Student: A tryptophan right after two consecutive cysteines stands out on one helix of this target. What is the protein?

Tutor: It is a DNA-binding NtrC family response regulator from Hyphomicrobiales, possibly just one domain of it, and the binder is a nanobody. Every structure and binding effect here is predicted by computer rather than measured.

Student: Then these are our sequences, each numbered sequentially instead of by an antibody scheme.

Target: MAPFRVLILEDDAILALDLATIVCCWTDADVTSCRSVAQARRALSGGFDFALLDVDVQDGKSYEFARSLKDRSLPFAFVSGSDADDAPDELRDAAFISKPYDQRAIERLVAANAGARRHP

Starting nanobody: QVQLVESGGGLVQAGGSLRLSCAASGRTSSIYIMGWFRQAPGKEREFVAAIRWYSGTTYYADSVKGRFTISRDNAKNTVYLQMNSLKPEDTAVYYCAAITPSLSPDGVTIFRNYWGQGTQVTVSS

A model of the two together, with the target as the first chain:
Amino acid sequence: MAPFRVLILEDDAILALDLATIVCCWTDADVTSCRSVAQARRALSGGFDFALLDVDVQDGKSYEFARSLKDRSLPFAFVSGSDADDAPDELRDAAFISKPYDQRAIERLVAANAGARRHP
Amino acid sequence: QVQLVESGGGLVQAGGSLRLSCAASGRTSSIYIMGWFRQAPGKEREFVAAIRWYSGTTYYADSVKGRFTISRDNAKNTVYLQMNSLKPEDTAVYYCAAITPSLSPDGVTIFRNYWGQGTQVTVSS
């Protein structure tokens, strides 16, 4: 059976490890962790089921990348210290978890998306 | 590459106990987390418990908190799951998992699960 595949965009190494731990432990997913939007764009060819995106990473804001995920109907959520209301209008209905995040909020979000994918 | 071998499964009466073991071999220095998942007939594989290999920090699914305890022996590259107060709904194939990070040539970090073959746990009423 193909694993649930999650893309994480986060340039803080400690936070990236923490998010990956939560995802891997609670959903049995394979995780790809990218530190820049450029890396994330290249990684997309590998195929993913869900993404967790920081807004501000080392090469800019992730909004245009998130828009491209929306165009592909790839579910995603923001996990960021940025204000959710700063997002472009077309992204304001995206799920948003504020930093510092509650581990259980990440668990519930990822599990809900893993369950939906496995029970279409 | 990591190889995982589970042992300790079996048939047990409700209320009883079992202890599962999982020995890791191969590139064990790259192990970041070890843990247990389970899959009952007709259900998806679900998380049970995990332990961070070096710090010893533990994580448990809500359904097993207070009844199951995960532990490790770093010298033996082995993780254990002590299962107490077993219930019929704990009946499943239990899989050992190891999570290893690796760096791709493109500089992204990939976290993959390595899996054992599983061991059957059956809890009769």

Where do they meet?

Tutor: The nanobody's Ile33, Phe47 and Tyr59 lie against the target helix bearing Thr21, Cys25 and Trp26. Its CDR3 loop runs along the target strand from Asp30 to Cys34. Each candidate is built from and compared with the reference, the best design so far, which is initially this one.

Student: What happens with D106R and V108P, both in CDR3?

Tutor: The candidate is a poorer predicted binder. In the reference, Asp106 makes a backbone hydrogen bond with the target's Gln39, while Val108 rests against its Cys34 and Gln39. The candidate has no reliable placement. Reversing a charge or stiffening the loop with proline could each be responsible.

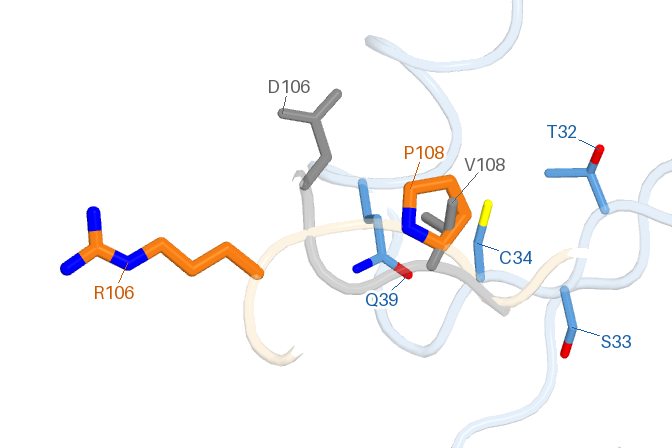
V108P and D106R near the target's Ser33, Cys34 and Gln39, with old side chains gray, new ones orange and target residues blue. Here and below, any dashes link polar atoms that lie close in one sampled model; a bond that most other predictions lack is treated as absent in the text.

Student: And R52L, in CDR2?

Tutor: That gives a much better predicted binder and becomes the reference. Arg52 forms a salt bridge with the target's Asp18, whereas Leu52 only grazes its Thr21. The nanobody's Phe37 also gains packing against the target's Thr27. An exposed salt bridge can be worth little, so perhaps removing the long arginine lets the surfaces settle together.

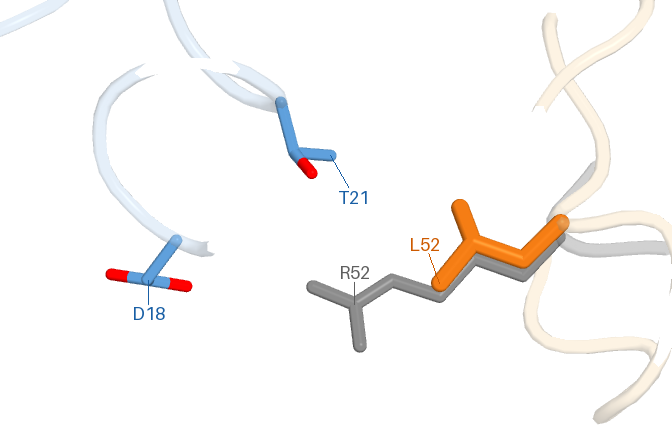
R52L beside the target's Asp18 and Thr21.

Student: How do G107S and F111V fare together in CDR3?

Tutor: They make a much poorer predicted binder. Gly107 only brushes the target's Gln39, but Phe111 nestles among its Leu17, Ala20, Cys24 and Val31, and pairs with Val31 backbone to backbone. No dependable pose remains. Valine may underfill that hydrophobic pocket, though losing the flexible glycine could matter too.

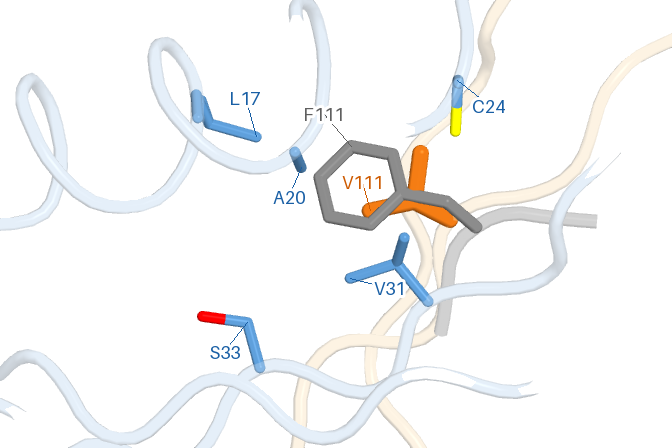
F111V among the target's Leu17, Ala20, Cys24 and Val31.

Student: What about Y32I, in CDR1?

Tutor: This is a poorer predicted binder. Tyr32 leans on the target's Leu17 and hydrogen-bonds to its Thr21. Isoleucine, shorter and without a hydroxyl, hardly reaches Leu17. The framework also loses Glu44's packing on the target's Arg118 and Arg45's salt bridge to its Asp28, suggesting a wider shift.

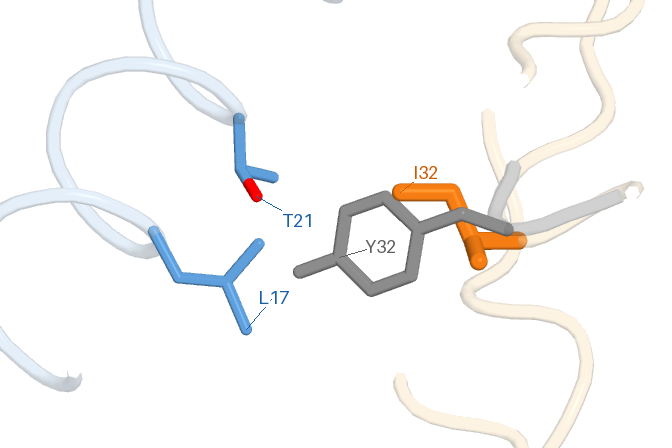
Y32I beside the target's Leu17 and Thr21.

Student: Suppose I33N in CDR1 is combined with F111H.

Tutor: The result is a much poorer predicted binder. Ile33 normally sits on the target's Thr21 and Cys25, and Phe111 occupies the pocket. With both made more polar, the complex cannot be placed with confidence. Burying polar groups there is probably costly, but the pair conceals each swap's share.

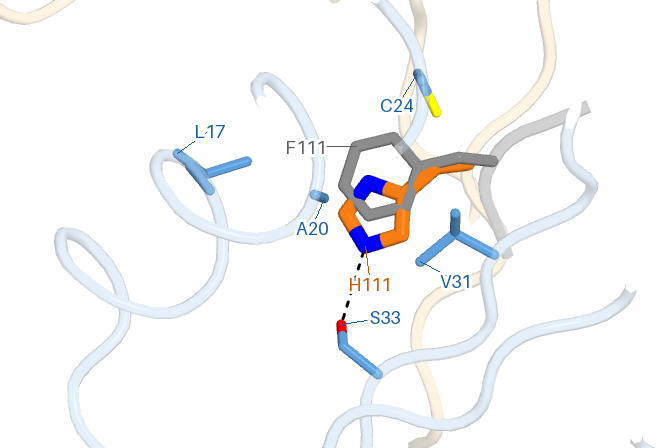
F111H amid the target's Leu17, Ala20, Cys24 and Val31.

Student: What comes of Y32D with D106Y?

Tutor: A much poorer predicted binder, with no trustworthy pose. The pair removes the Tyr32 ring from the target's Leu17 and its hydroxyl from Thr21. It also removes the acid of Asp106, which in this reference forms a salt bridge with the target's Arg42. Either loss might contribute.

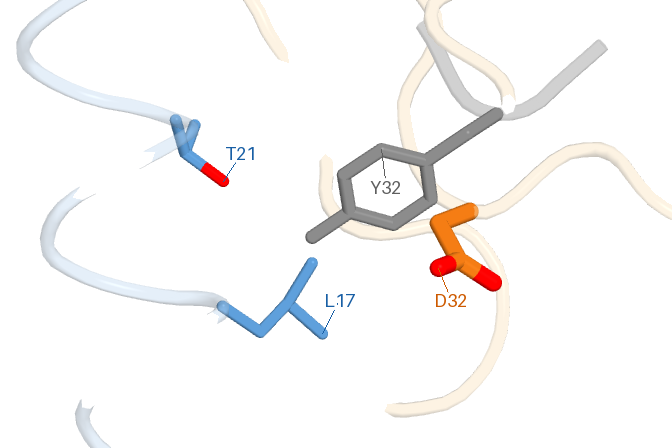
Y32D next to the target's Leu17 and Thr21.

Student: And the CDR3 neighbors F111I and R112K?

Tutor: Together they yield a much poorer predicted binder. Phe111 fills the pocket, Arg112 just skims the target's Asp30, and the candidate's placement is uncertain. Since lysine keeps the charge, I suspect the change from flat ring to branched chain, although these swaps are not separated.

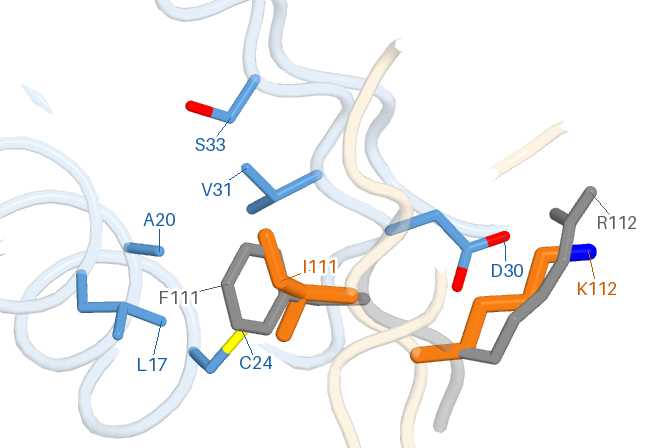
F111I and R112K with the target's Leu17, Ala20, Cys24, Asp30 and Val31.

Student: What does I99K do, near the start of CDR3?

Tutor: It makes the nanobody a poorer predicted binder. Ile99 packs against the target's Cys24. Lysine keeps that contact and hydrogen-bonds to the backbone of Cys24 and Thr27, while the nanobody's Asn113 gains bonds to the target's Asp28 and Asp30. These additions may not repay the cost of pulling a charged group out of water.

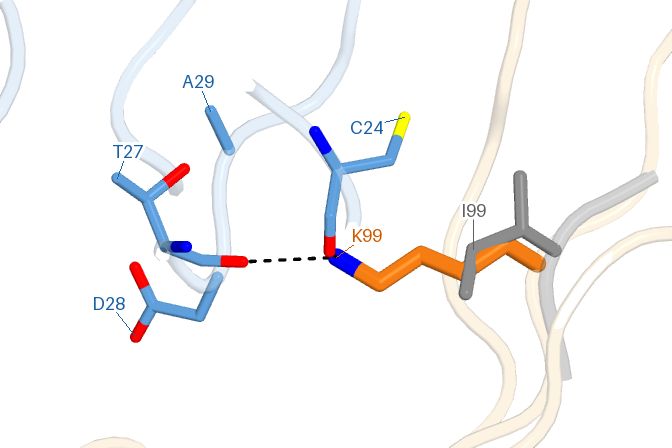
I99K near the target's Cys24, Thr27, Asp28 and Ala29.

Student: How about Y59W in CDR2, along with R112N?

Tutor: That candidate is a much poorer predicted binder. Trp59 touches the same target residues as Tyr59, namely Thr21, Cys25 and Trp26. Asn112 has no lasting contact, but Arg112 has only a faint one with the target's Asp30. The contacts don't account for so large a drop.

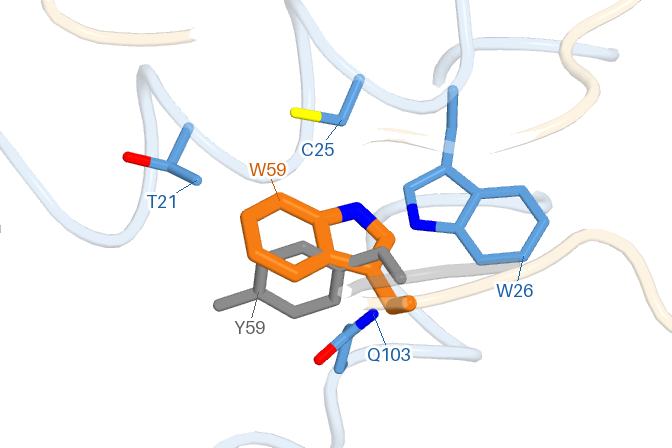
Y59W against the target's Thr21, Cys25 and Trp26.

Student: And I33V alone?

Tutor: It is a much poorer predicted binder. Ile33 packs against the target's Thr21 and Cys25, while valine scarcely meets them. The side chain is only one carbon smaller and still hydrophobic, so reach seems to matter on this part of the helix.

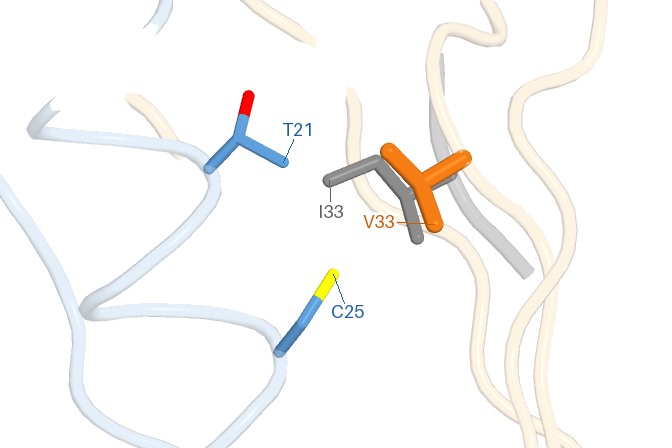
I33V facing the target's Thr21 and Cys25.

Student: What about L103I and T109S, in CDR3?

Tutor: These give a better predicted binder, and both pass into the new reference. Position 103 has no persistent target contact with either residue, and Ser109 keeps Thr109's backbone pairing with the target's Ser33. The nanobody's Asn113 gains a backbone hydrogen bond to the target's Asp30. The loop may sit more comfortably along the strand, but neither swap can be credited individually.

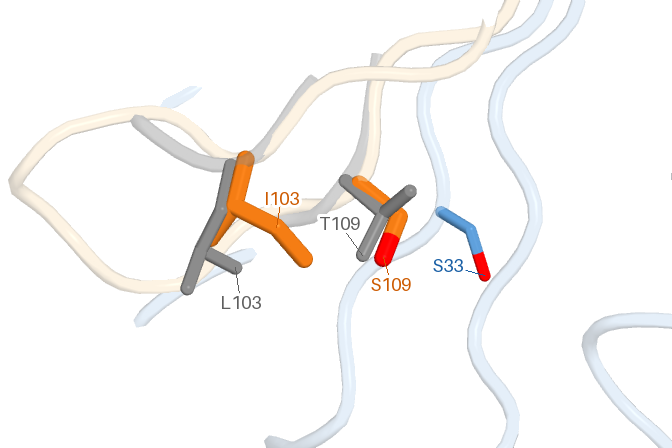
T109S and L103I, shown with the target's Ser33.

Student: How does I99F turn out?

Tutor: A much poorer predicted binder emerges. The ring extends Ile99's contact from the target's Cys24 to Ala20, and the nanobody's Val108 gains the target's Thr32. However, CDR3 loses Phe111's packing on Cys24, Asp106's salt bridge to Arg42 and Asn113's backbone bond to Asp30. The added bulk probably nudges the loop out of position.

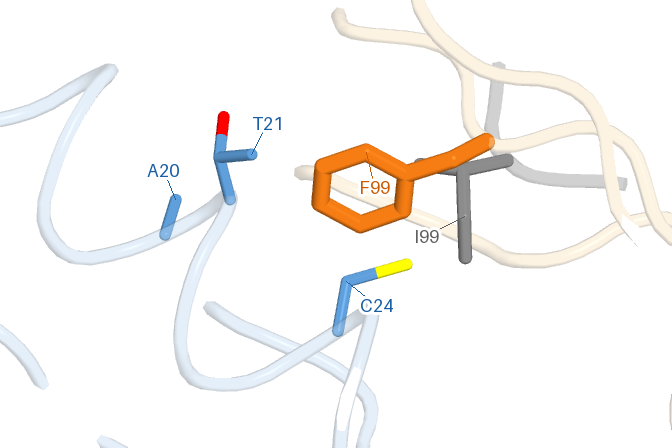
I99F beside the target's Ala20, Thr21 and Cys24.

Student: What of F111N by itself?

Tutor: On its own it makes a much poorer predicted binder. Phenylalanine's contacts with the target's Leu17, Ala20, Cys24 and Val31 give way to an unreliable pose. With no companion swap, the effect belongs to position 111, where a small polar amide presumably suits the hydrophobic pocket badly.

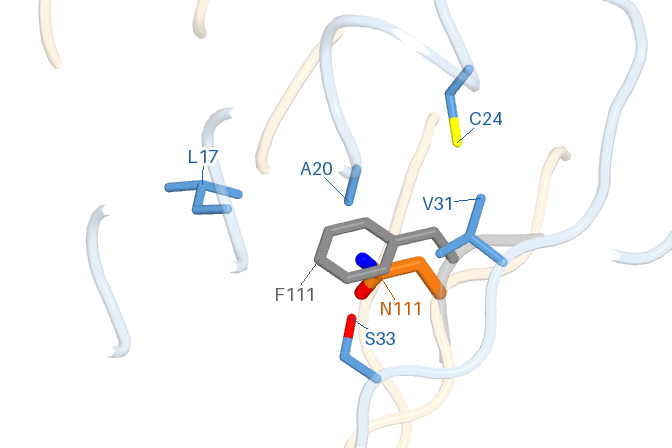
F111N among the target's Leu17, Ala20, Cys24 and Val31.

Student: And Y32L?

Tutor: This one is a much poorer predicted binder. Leucine cannot reproduce tyrosine's hydrogen bond to the target's Thr21, and only glances off its Leu17. The nanobody's Tyr59 loses the target's Cys25, Phe111 loses Cys24, and Asn113 loses its backbone bond to Asp30. Taken with Y32I, this suggests that hydrophobicity alone cannot replace tyrosine's length and hydroxyl.

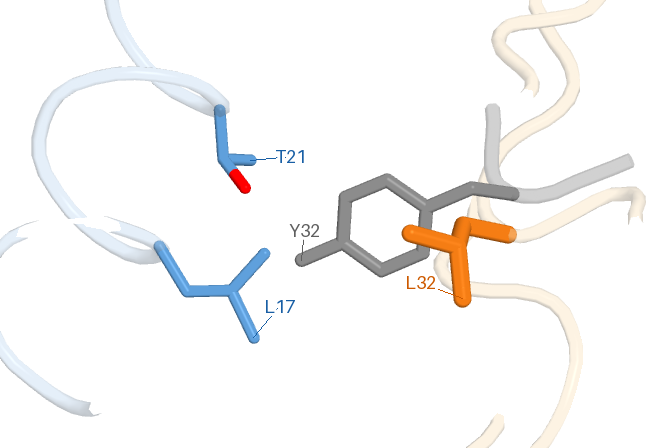
Y32L near the target's Leu17 and Thr21.

Student: What happens with N113D, late in CDR3?

Tutor: We get a much poorer predicted binder. Asn113 hydrogen-bonds to the target's Ala29 backbone and to Asp30, whereas the aspartate candidate has no convincing pose. The shape is similar, but a hydrogen-bond donor becomes a negative charge near the target's Asp28 and Asp30, so repulsion is a likely cause.

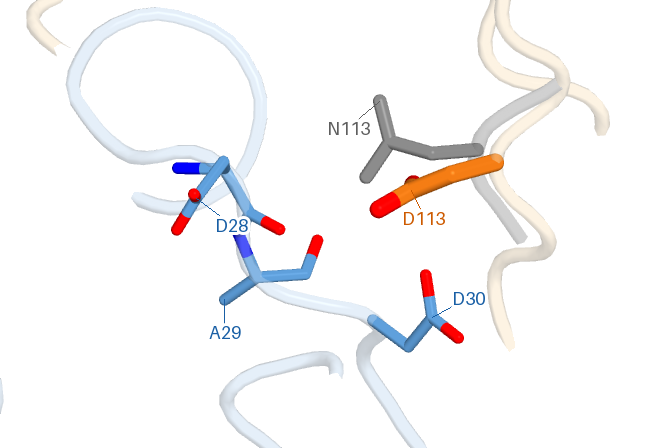
N113D, laid onto the earlier design's pose, beside the target's Asp28, Ala29 and Asp30.

Student: How does F111W compare?

Tutor: It is a poorer predicted binder. Tryptophan keeps phenylalanine's pocket contacts and the backbone pairing with the target's Val31, but the nanobody's Tyr32 loses its hydrogen bond to the target's Thr21. The pocket appears to accept a large aromatic group, with the extra bulk disturbing a neighbor.

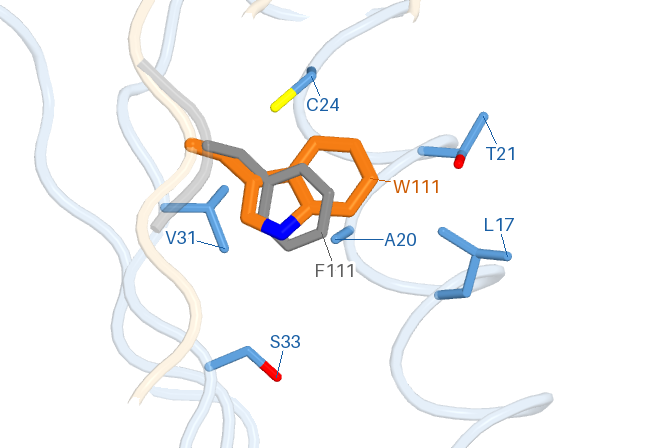
F111W with the target's Leu17, Ala20, Thr21, Cys24 and Val31.

Student: And N113H?

Tutor: That is a better predicted binder, so it takes over as the reference. Histidine retains asparagine's bonds to the target's Ala29 and Asp30, adds bonds to the backbone of Cys24 and Thr27, and packs against Cys24 and Asp28. The nanobody's Val108 and Arg112 also settle against the target's Thr32 and Asp30, respectively. A ring that can both pack and hydrogen-bond seems well matched to this turn between helix and strand.

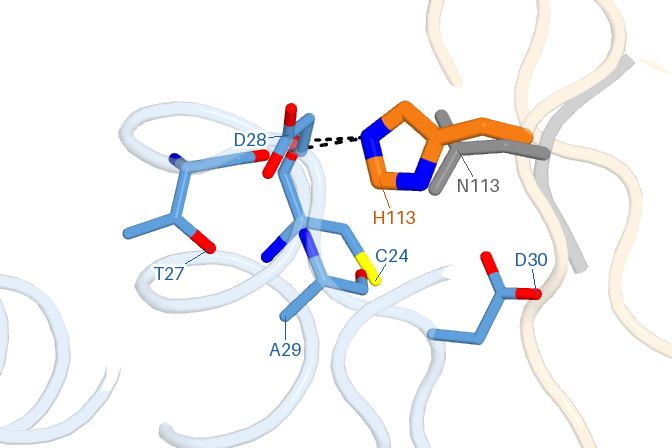
N113H among the target's Cys24, Thr27, Asp28, Ala29 and Asp30.

Student: What does R112M do?

Tutor: It is neither a better nor a poorer predicted binder to any clear degree, so the reference stays. Methionine lies against the target's Asp30 just as arginine does, which suggests that a long side chain serves here without needing a positive charge.

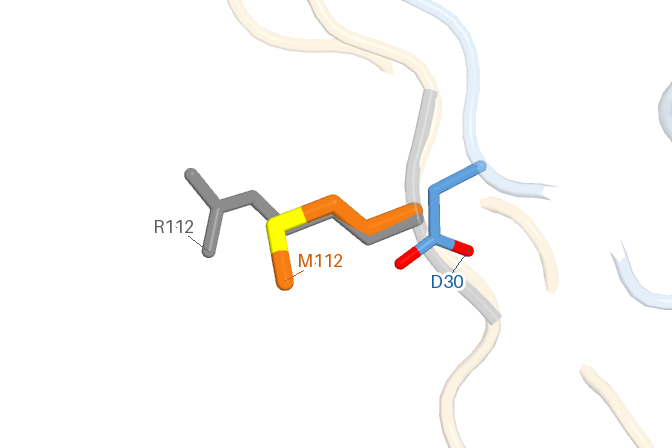
R112M against the target's Asp30.

Student: Which design is best overall?

Tutor: The one carrying R52L, L103I, T109S and N113H. It is a much better predicted binder than the start, with a confidently modelled interface.

Final nanobody: QVQLVESGGGLVQAGGSLRLSCAASGRTSSIYIMGWFRQAPGKEREFVAAILWYSGTTYYADSVKGRFTISRDNAKNTVYLQMNSLKPEDTAVYYCAAITPSISPDGVSIFRHYWGQGTQVTVSS

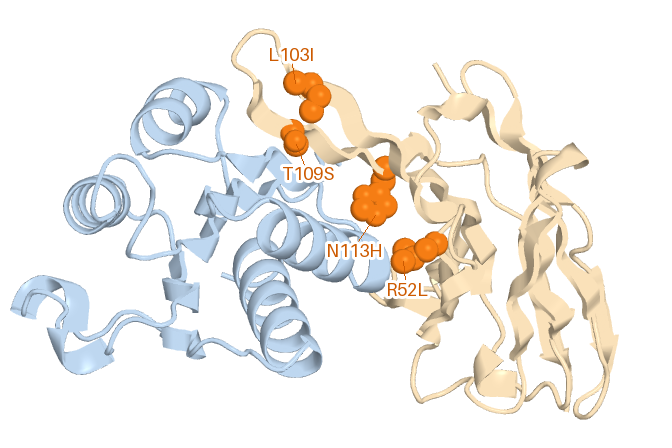
The whole final complex, with the target pale blue, the binder pale orange and side chains that differ from the start as orange spheres.

Student: So what does this target want from a binder?

Tutor: The predictions favor a close hydrophobic fit against its helix, with CDR3 paired along the neighboring strand. On the nanobody, that means phenylalanine at 111 for the pocket formed by the target's Leu17, Ala20, Cys24 and Val31, tyrosine at 32 to pack and hydrogen-bond, and isoleucine at 33 and 99. Histidine is preferred at 113, and leucine beats arginine at 52 despite the lost salt bridge. The favored design also keeps the backbone pairing at 109 and 111, aromatic Phe47 and Tyr59 against the target's Cys25 and Trp26, and Asp106 opposite its Arg42, though these features are not tested in isolation. Position 112 tolerates methionine.

The predictions argue against shortening 33, putting an aliphatic chain at 32, adding bulk or positive charge at 99, making 111 small and polar or oversized, and placing an acid at 113. Extra contacts appear to help only when the surrounding ones survive and no charge is awkwardly buried.